# Reading a minibinder's interface with a Mov34/MPN/PAD-1 family protein

The target is a Mov34/MPN/PAD-1 family protein from Pseudomonadota, possibly a single domain of it. The binder is a helical minibinder of 80 residues.

Target sequence: MIRVYFYPDMKRYVLFTAPVLEHIYSHAQLKSSMPEAGGEVFSIAPDADGLVISSIAGPTSRDKRTRTSWVPNAKAADKNRKSEFLNGKHVVGLWHTHPENNPAPSNLDRCTTFDYLRTFESNRSRYFMIILGNEGNPLKMAVWVATITGRRERWMQLYEVRDPVGSS

Starting design: MKRTRPQILYQHAVILSENESFDKEIEKYGDKDEEIRKKVVKKFEKKYGELGKEMVKLKFKYLKGEISFDELFDELEKVQ

Modelled complex:
Amino acid sequence: MIRVYFYPDMKRYVLFTAPVLEHIYSHAQLKSSMPEAGGEVFSIAPDADGLVISSIAGPTSRDKRTRTSWVPNAKAADKNRKSEFLNGKHVVGLWHTHPENNPAPSNLDRCTTFDYLRTFESNRSRYFMIILGNEGNPLKMAVWVATITGRRERWMQLYEVRDPVGSS
Amino acid sequence: MKRTRPQILYQHAVILSENESFDKEIEKYGDKDEEIRKKVVKKFEKKYGELGKEMVKLKFKYLKGEISFDELFDELEKVQ
Repeated sequence: MIRVYFYPDMKRYVLFTAPVLEHIYSHAQLKSSMPEAGGEVFSIAPDADGLVISSIAGPTSRDKRTRTSWVPNAKAADKNRKSEFLNGKHVVGLWHTHPENNPAPSNLDRCTTFDYLRTFESNRSRYFMIILGNEGNPLKMAVWVATITGRRERWMQLYEVRDPVGSS
Repeated sequence: MKRTRPQILYQHAVILSENESFDKEIEKYGDKDEEIRKKVVKKFEKKYGELGKEMVKLKFKYLKGEISFDELFDELEKVQ
């Protein structure tokens, strides 16, 4: 049930725990009536080379959600971050759902991710974007990372490595 | 039996990312107490076999700063 995404170097990685994945899957836009959902993901070790995403928040009742858009409520998001911080967990990225089968970040998704990274840059070297599609078993999910070195923005996709024992 | 590269990468991440259980045991027992260290190694060997045993020993070196994350992966590739 765990999912693992590797950087192109095939050494650094991001691992998603089962509870986090169950939360994201519960918001998948499997029916035409479902709005986009989103929120933030957290880790106890936000700068680790083997990053574990073990906590998740969102969507909140104050978010603005349509079938094709999700706009987080800033005060609710801040409250969630403070609550997670009291439990030793630090925000490392954004997640949201897409109403299509092949999740890929838009230019807006990329820009938003860098805006968040700049907001945290005194305390954060990178920021992730996780996008869940609405098809597949398990559902297709894209993982991208934003980094800034000096003034140069870097936007990289991570690549999933599947459980080799999970096949017949 | 030889593991494929995807199997190596997946098992690598899973075992190294046993963070809360693994880190809590290090915090509880300390990394300088040899009997506690042997207990943690034996626990991971029971759960993951020889691979788990070797990975835990290398993870201790990494956590102590004796090797880098890249060096950890280079050493793990030798465990085949």

Every structure and binding change described here is a computational prediction, not an observation.

At the start, binder helix 1 lies against target strand residues V4, F6 and Y13 and the loop from V161 to P164. Helix 2 reaches target I44, while helix 5 meets target F6, K11, R12 and D49. Each round changes the best design so far and is compared with it.

## Helix 1 against the strands and loop

Round 1. What does L9A, a shorter side chain in helix 1, do?

Result: Predicted binding is essentially unchanged, and the starting design stays. Leucine rests on target F6 and V161, while alanine reaches only F6. Binder P6 picks up target M10 and V161, which may compensate.

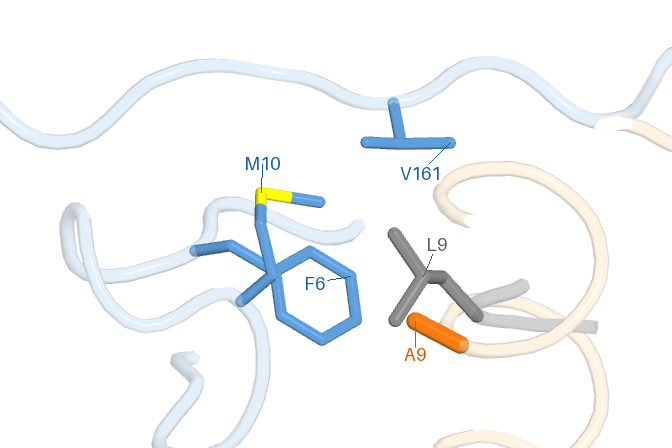
L9A beside target F6, M10 and V161, with the old side chain gray, the new one orange and target residues blue. Each close-up shows one of several predicted models, with close polar atoms joined by dashes; a bond that most other predictions lack is treated as absent in the text.

Round 2. How does Y10P, also in helix 1, fare?

Result: It ranks far lower and is dropped. Tyrosine lies across target V4, V161, R162 and D163, but the proline variant cannot be placed reliably. Proline lacks a backbone NH and probably distorts the helix, besides removing a broad side chain.

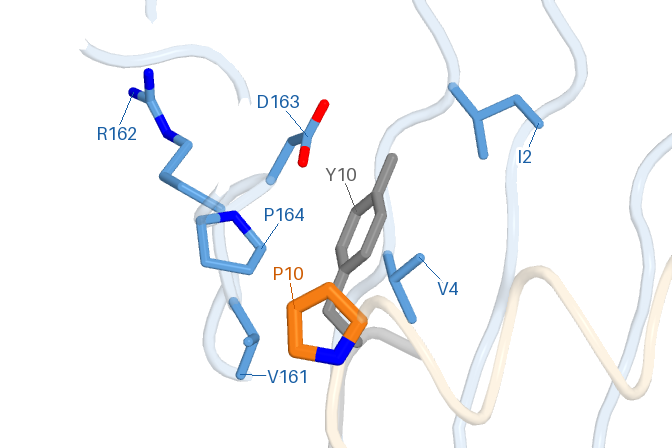
Y10P, laid onto the earlier design's pose, with target I2, V4 and V161 to P164.

Round 3. What follows from the aromatic change L9Y?

Result: Predicted binding is reduced, so leucine stays. Tyrosine keeps target F6 and trades V161 for M10. Binder A13 loses target V4 and F6, and binder L16 loses target Y13, suggesting that the ring nudges the helix off the strands.

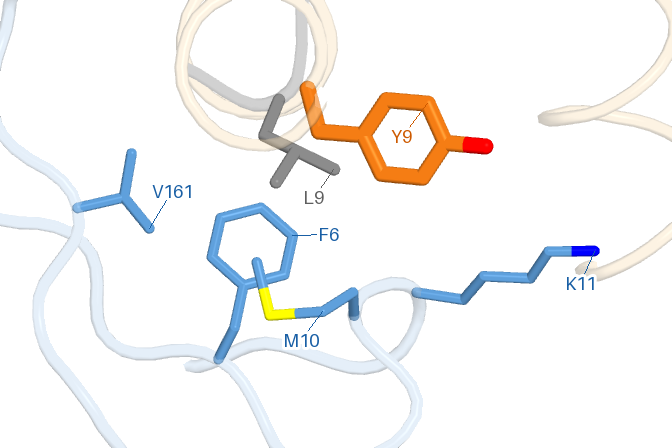
L9Y with target F6, M10, K11 and V161.

Round 4. And the small, polar change L9S?

Result: This is a much poorer predicted binder, with no dependable pose, and is discarded. Since alanine is tolerated in this design, size alone seems an unlikely cause. A hydroxyl probably suits nonpolar target F6 and V161 badly, and serine also favors helices less.

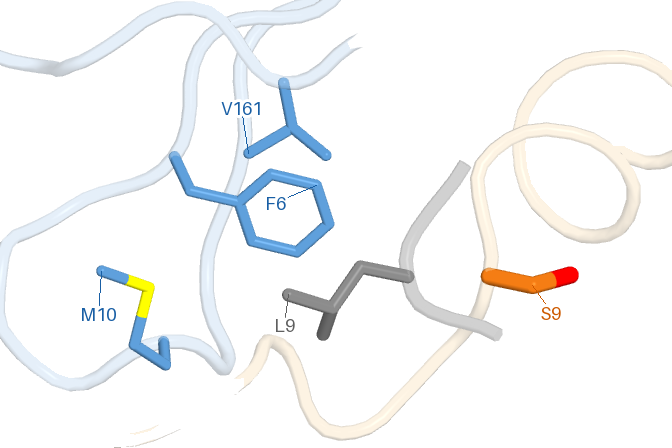
L9S with target F6, M10 and V161.

Round 5. What happens with A13V, a turn further along helix 1?

Result: The variant ranks lower and is set aside. Alanine nestles against target V4, F6 and Y13, with a backbone hydrogen bond to Y13. Valine adds target L15 but loses that bond, and binder L9 and Y10 both lose target V161. The branched side chain may hold the helix too far out.

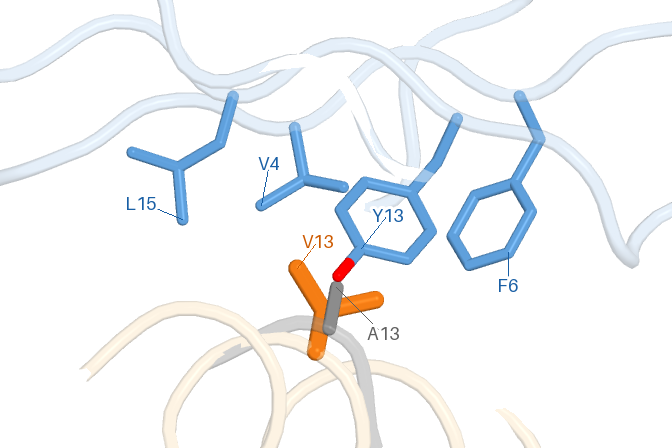
A13V with target V4, F6, Y13 and L15.

## Around the edges of helices 1 and 2

Round 6. How does H12Y/K24E, in helices 1 and 2 respectively, compare?

Result: Predicted binding is improved, and this becomes the best design so far. Neither old residue touches the target consistently, nor does Y12, and E24 only grazes target I44. Binder L9 loses target V161. These contacts do not explain the gain, and this round cannot separate the two changes.

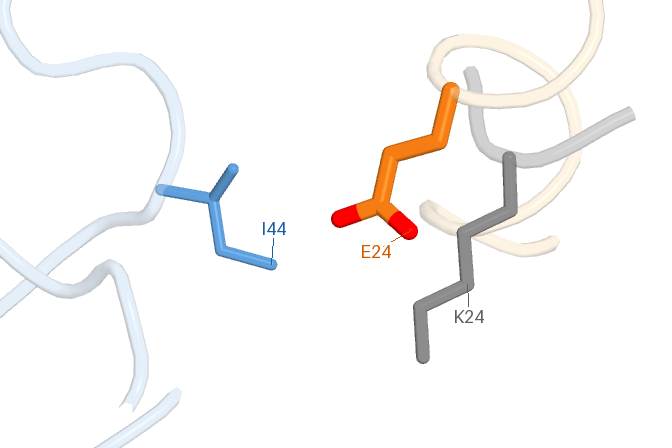
K24E near target I44, with the old binder laid onto the new pose.

## Helices 5 and 1 around the K11 loop

Round 7. What does F69R do in helix 5?

Result: Predicted binding is sharply reduced, and the change is rejected. Phenylalanine sits against target K11, R12, Y13 and D49, whereas the arginine variant finds no reliable pose. Losing the ring and adding positive charge beside K11 and R12 plausibly outweigh any attraction to D49.

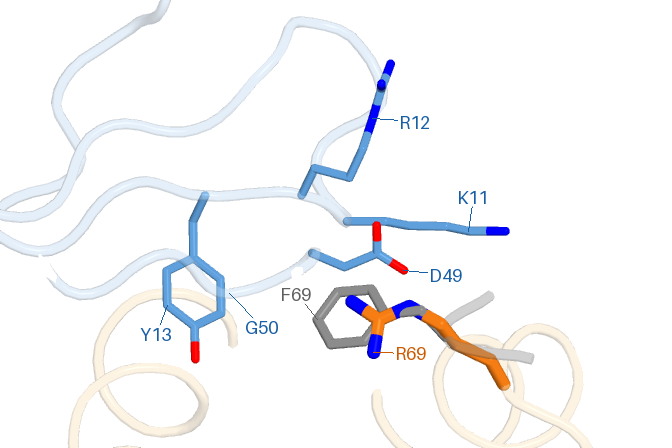
F69R with target K11, R12, Y13, D49 and G50.

Round 8. How does L9F/D70E, spanning helices 1 and 5, fare?

Result: The pair ranks far lower and is not kept. Binder F9 adds target K11 to the F6 and M10 contacts that leucine makes in this design. E70 merely brushes K11, where D70 forms a salt bridge, and binder F73 loses target F6. Crowding, the lost bridge or both could be responsible.

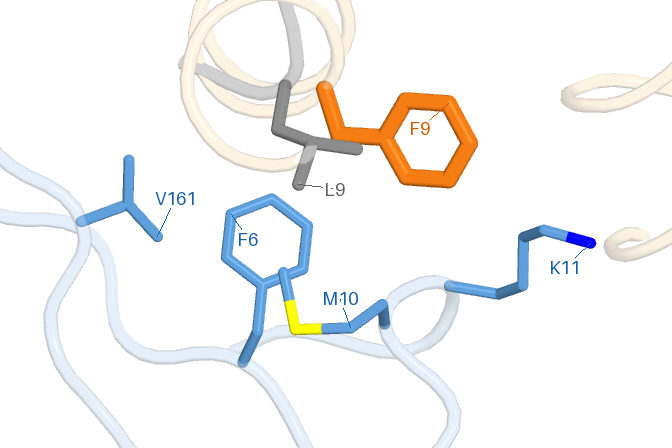
L9F with target F6, M10, K11 and V161.

## The flanks of helices 1 and 2

Round 9. What if Y12H restores histidine in helix 1, leaving E24 in place?

Result: Predicted binding is greatly reduced, so Y12 stays. Neither residue has a lasting target contact, yet binder L16 loses target Y13 and binder Y62 loses its hydrogen bond to target D49, although binder L9 regains V161. Tyrosine therefore matters alongside E24, perhaps by steadying the binder's own helices.

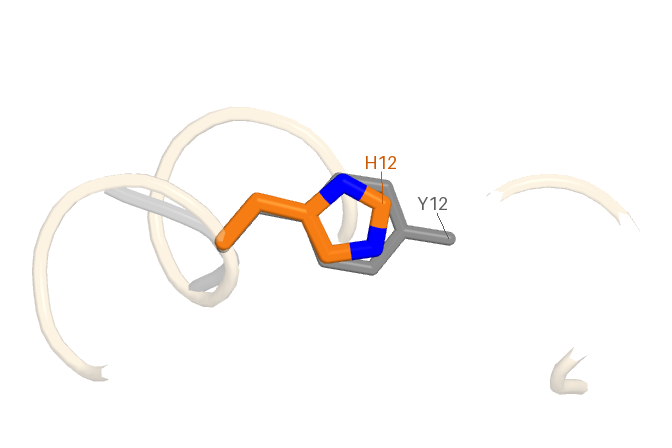
Y12H, with no target residue close enough to be drawn.

Round 10. What comes of E20K, a charge reversal in helix 2?

Result: The variant is a far poorer predicted binder and is dropped. Glutamate rests against target V52 in the best design so far, while lysine leaves the pose uncertain. That nonpolar contact does not explain a charge preference, though repulsion from nearby target K89 is possible.

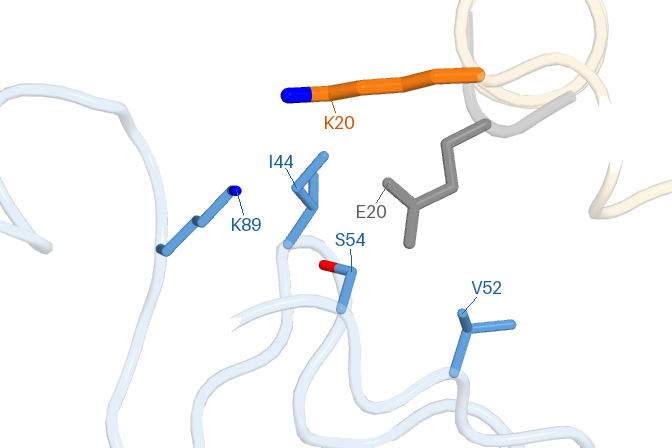
E20K with target I44, V52, S54 and K89.

## Helix 1 along the V161 to P164 loop

Round 11. How does Y10P fare in the design carrying Y12 and E24?

Result: Again it ranks far lower and is discarded. Tyrosine here covers target I2 as well as V4 and V161 to D163, and proline gives no trustworthy pose. A disrupted helix remains the likely reason.

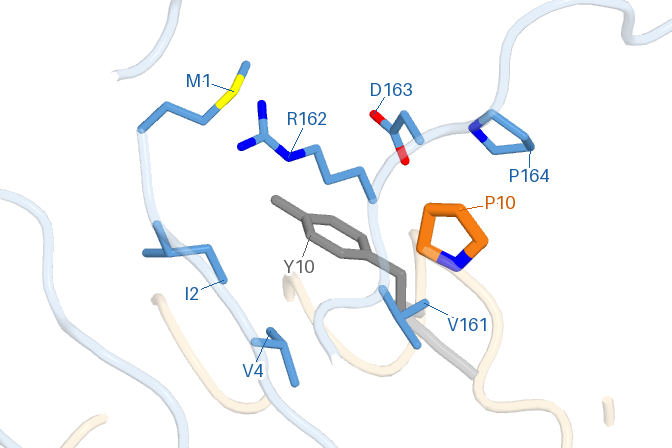
Y10P, laid onto the earlier design's pose, with target M1, I2, V4 and V161 to P164.

Round 12. What does Q7K do near the start of helix 1?

Result: Predicted binding is about the same, and Q7 is retained. Both side chains lean on target P164, a contact that the carbon chain of either can presumably supply.

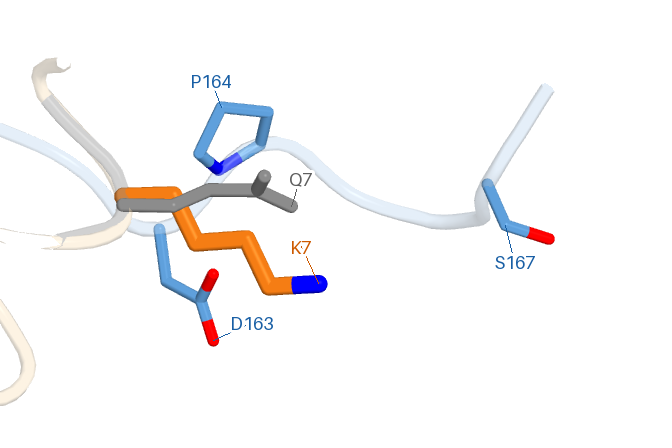
Q7K with target D163, P164 and S167.

Round 13. What about Y10F, which removes a hydroxyl?

Result: Predicted binding is greatly reduced, and tyrosine stays. Phenylalanine keeps target V4 and V161 to D163 but loses I2, while binder A13 loses its backbone hydrogen bond to target Y13. The helix may seat differently, though no hydrogen bond from the missing hydroxyl is there to explain it.

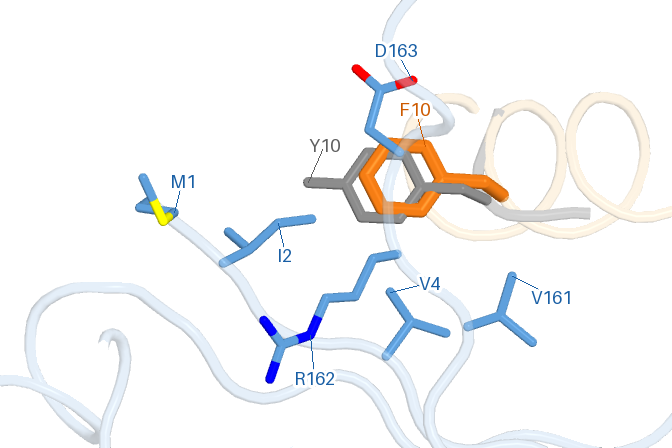
Y10F with target M1, I2, V4, V161, R162 and D163.

## Helix 5 at K11 and R12

Round 14. How does F69W, a larger ring system, compare?

Result: It is a better predicted binder and becomes the best design so far. Tryptophan keeps phenylalanine's contacts with target K11, R12, Y13 and D49, extends to G50 and hydrogen bonds to the K11 backbone. Binder L9 also regains target V161. The indole's wider face and NH donor probably both suit this loop.

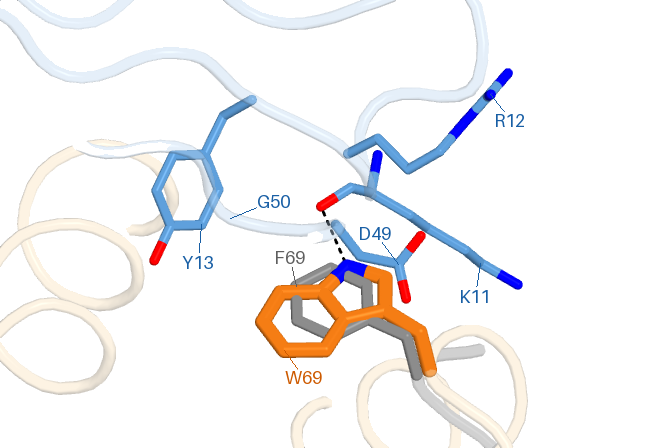
F69W with target K11, R12, Y13, D49 and G50.

## The nonpolar face of helix 1 and its neighbors

Round 15. What follows from Y10L/L16A, both in helix 1?

Result: This variant ranks far lower, lacks a dependable pose and is dropped. It shrinks both the tyrosine spanning target I2, V4 and V161 to D163 and the leucine resting on target Y13. This round alone cannot divide the blame.

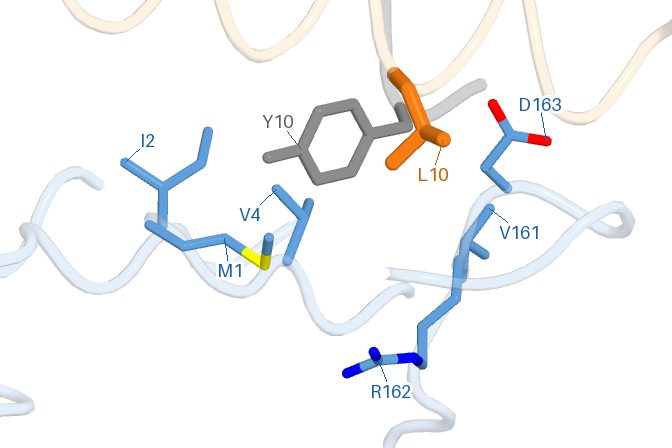
Y10L with target M1, I2, V4, V161, R162 and D163.

Round 16. And A13G/F73Y, in helices 1 and 5?

Result: Predicted binding is sharply reduced, with no reliable pose, and neither change is kept. Glycine removes the methyl facing target V4, F6 and Y13 and may loosen the helix. Tyrosine adds a hydroxyl where F73 meets target F6 and K11. Either could contribute.

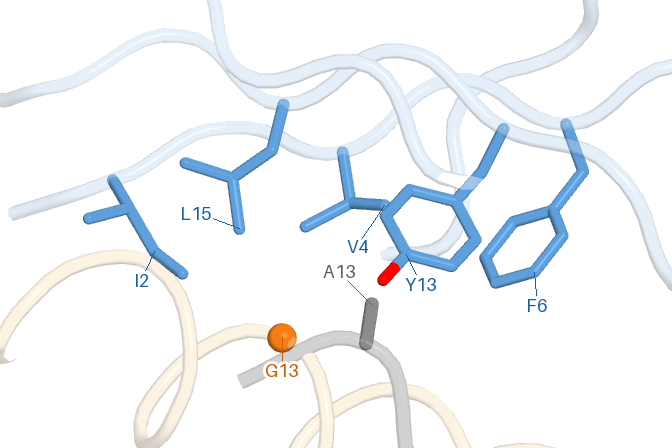
A13G with target I2, V4, F6, Y13 and L15.

Round 17. How does Y10L/V40A, in helices 1 and 3, fare?

Result: Predicted binding is roughly unchanged, so the best design so far stands. Leucine holds target V4 and V161 to D163 but not I2, and binder P6, Q7 and L9 lose target V161, P164 and M10 respectively. Neither residue at binder position 40 has a stable target contact.

Position 10 can thus do without a ring or hydroxyl here, leaving the Y10F result unexplained. Suspicion in round 15 shifts toward L16A, although neither it nor V40A is tested alone.

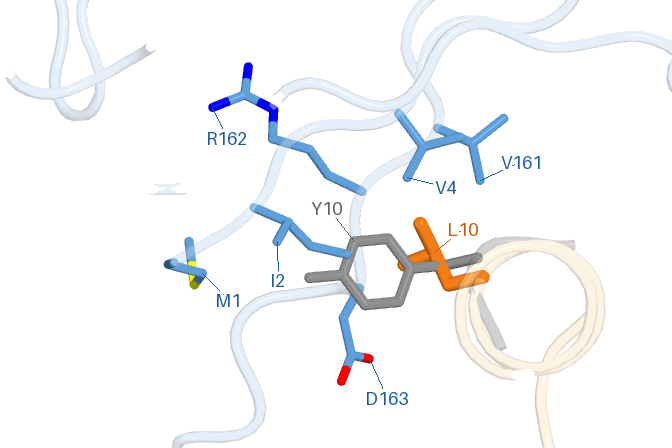
Y10L with target M1, I2, V4, V161, R162 and D163.

Round 18. What does L9A do in the design carrying Y12, E24 and W69?

Result: It is a poorer predicted binder, so leucine stays. Alanine keeps target F6 but gives up M10 and V161. Binder P6 gains M10, but binder L16 loses target Y13 and binder F73 loses F6. A change that is neutral in the starting design appears costly once neighboring contacts have shifted.

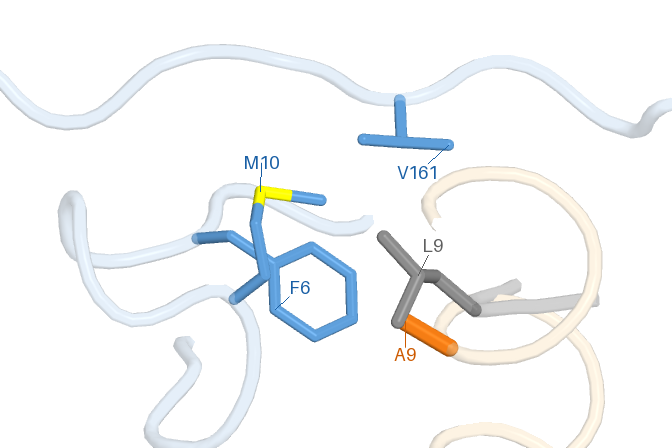
L9A with target F6, M10 and V161.

## What this target wants from a binder

The best design overall comes from round 14. It carries H12Y/K24E/F69W, ranks higher than the start and has a confidently predicted interface.

Final design: MKRTRPQILYQYAVILSENESFDEEIEKYGDKDEEIRKKVVKKFEKKYGELGKEMVKLKFKYLKGEISWDELFDELEKVQ

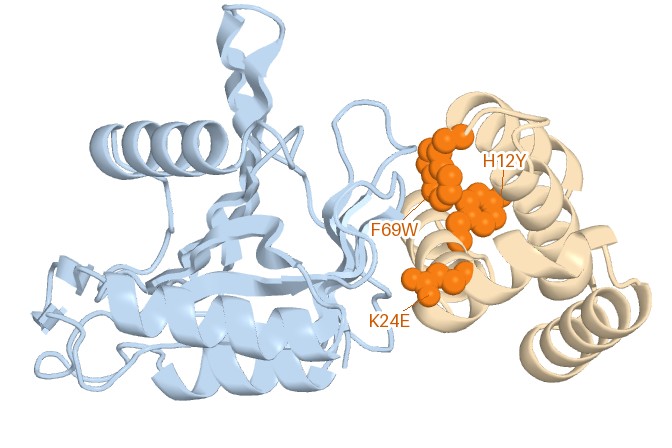
The whole final complex, with the target pale blue, the binder pale orange and side chains that differ from the start as orange spheres.

The predictions favor an unbroken helix 1 lying close against target V4, F6 and Y13 and reaching V161. On the binder, that means a medium nonpolar leucine at 9, a small alanine at 13 and probably leucine at 16, with S17 hydrogen bonding to target Y13. Tyrosine is the safest choice at 10, though leucine is tolerated alongside V40A. Position 7 accepts glutamine or lysine, while tyrosine is preferred to histidine at 12 despite making no steady target contact.

In helix 5, the predictions favor tryptophan at 69, an aromatic that can also hydrogen bond to the target's K11 backbone. Beside it, binder F73 covers target F6 and K11, and binder D70 and D74 form salt bridges with K11. Binder E20 hydrogen bonds to target S43 and the A45 backbone, and binder Y62 to target D49.

The modelled outcomes argue against serine, tyrosine or, in the final design, alanine at binder position 9, proline or phenylalanine at 10, valine at 13, lysine at 20 and arginine at 69. L9F/D70E, Y10L/L16A and A13G/F73Y are disfavored as pairs, with each change's share unresolved.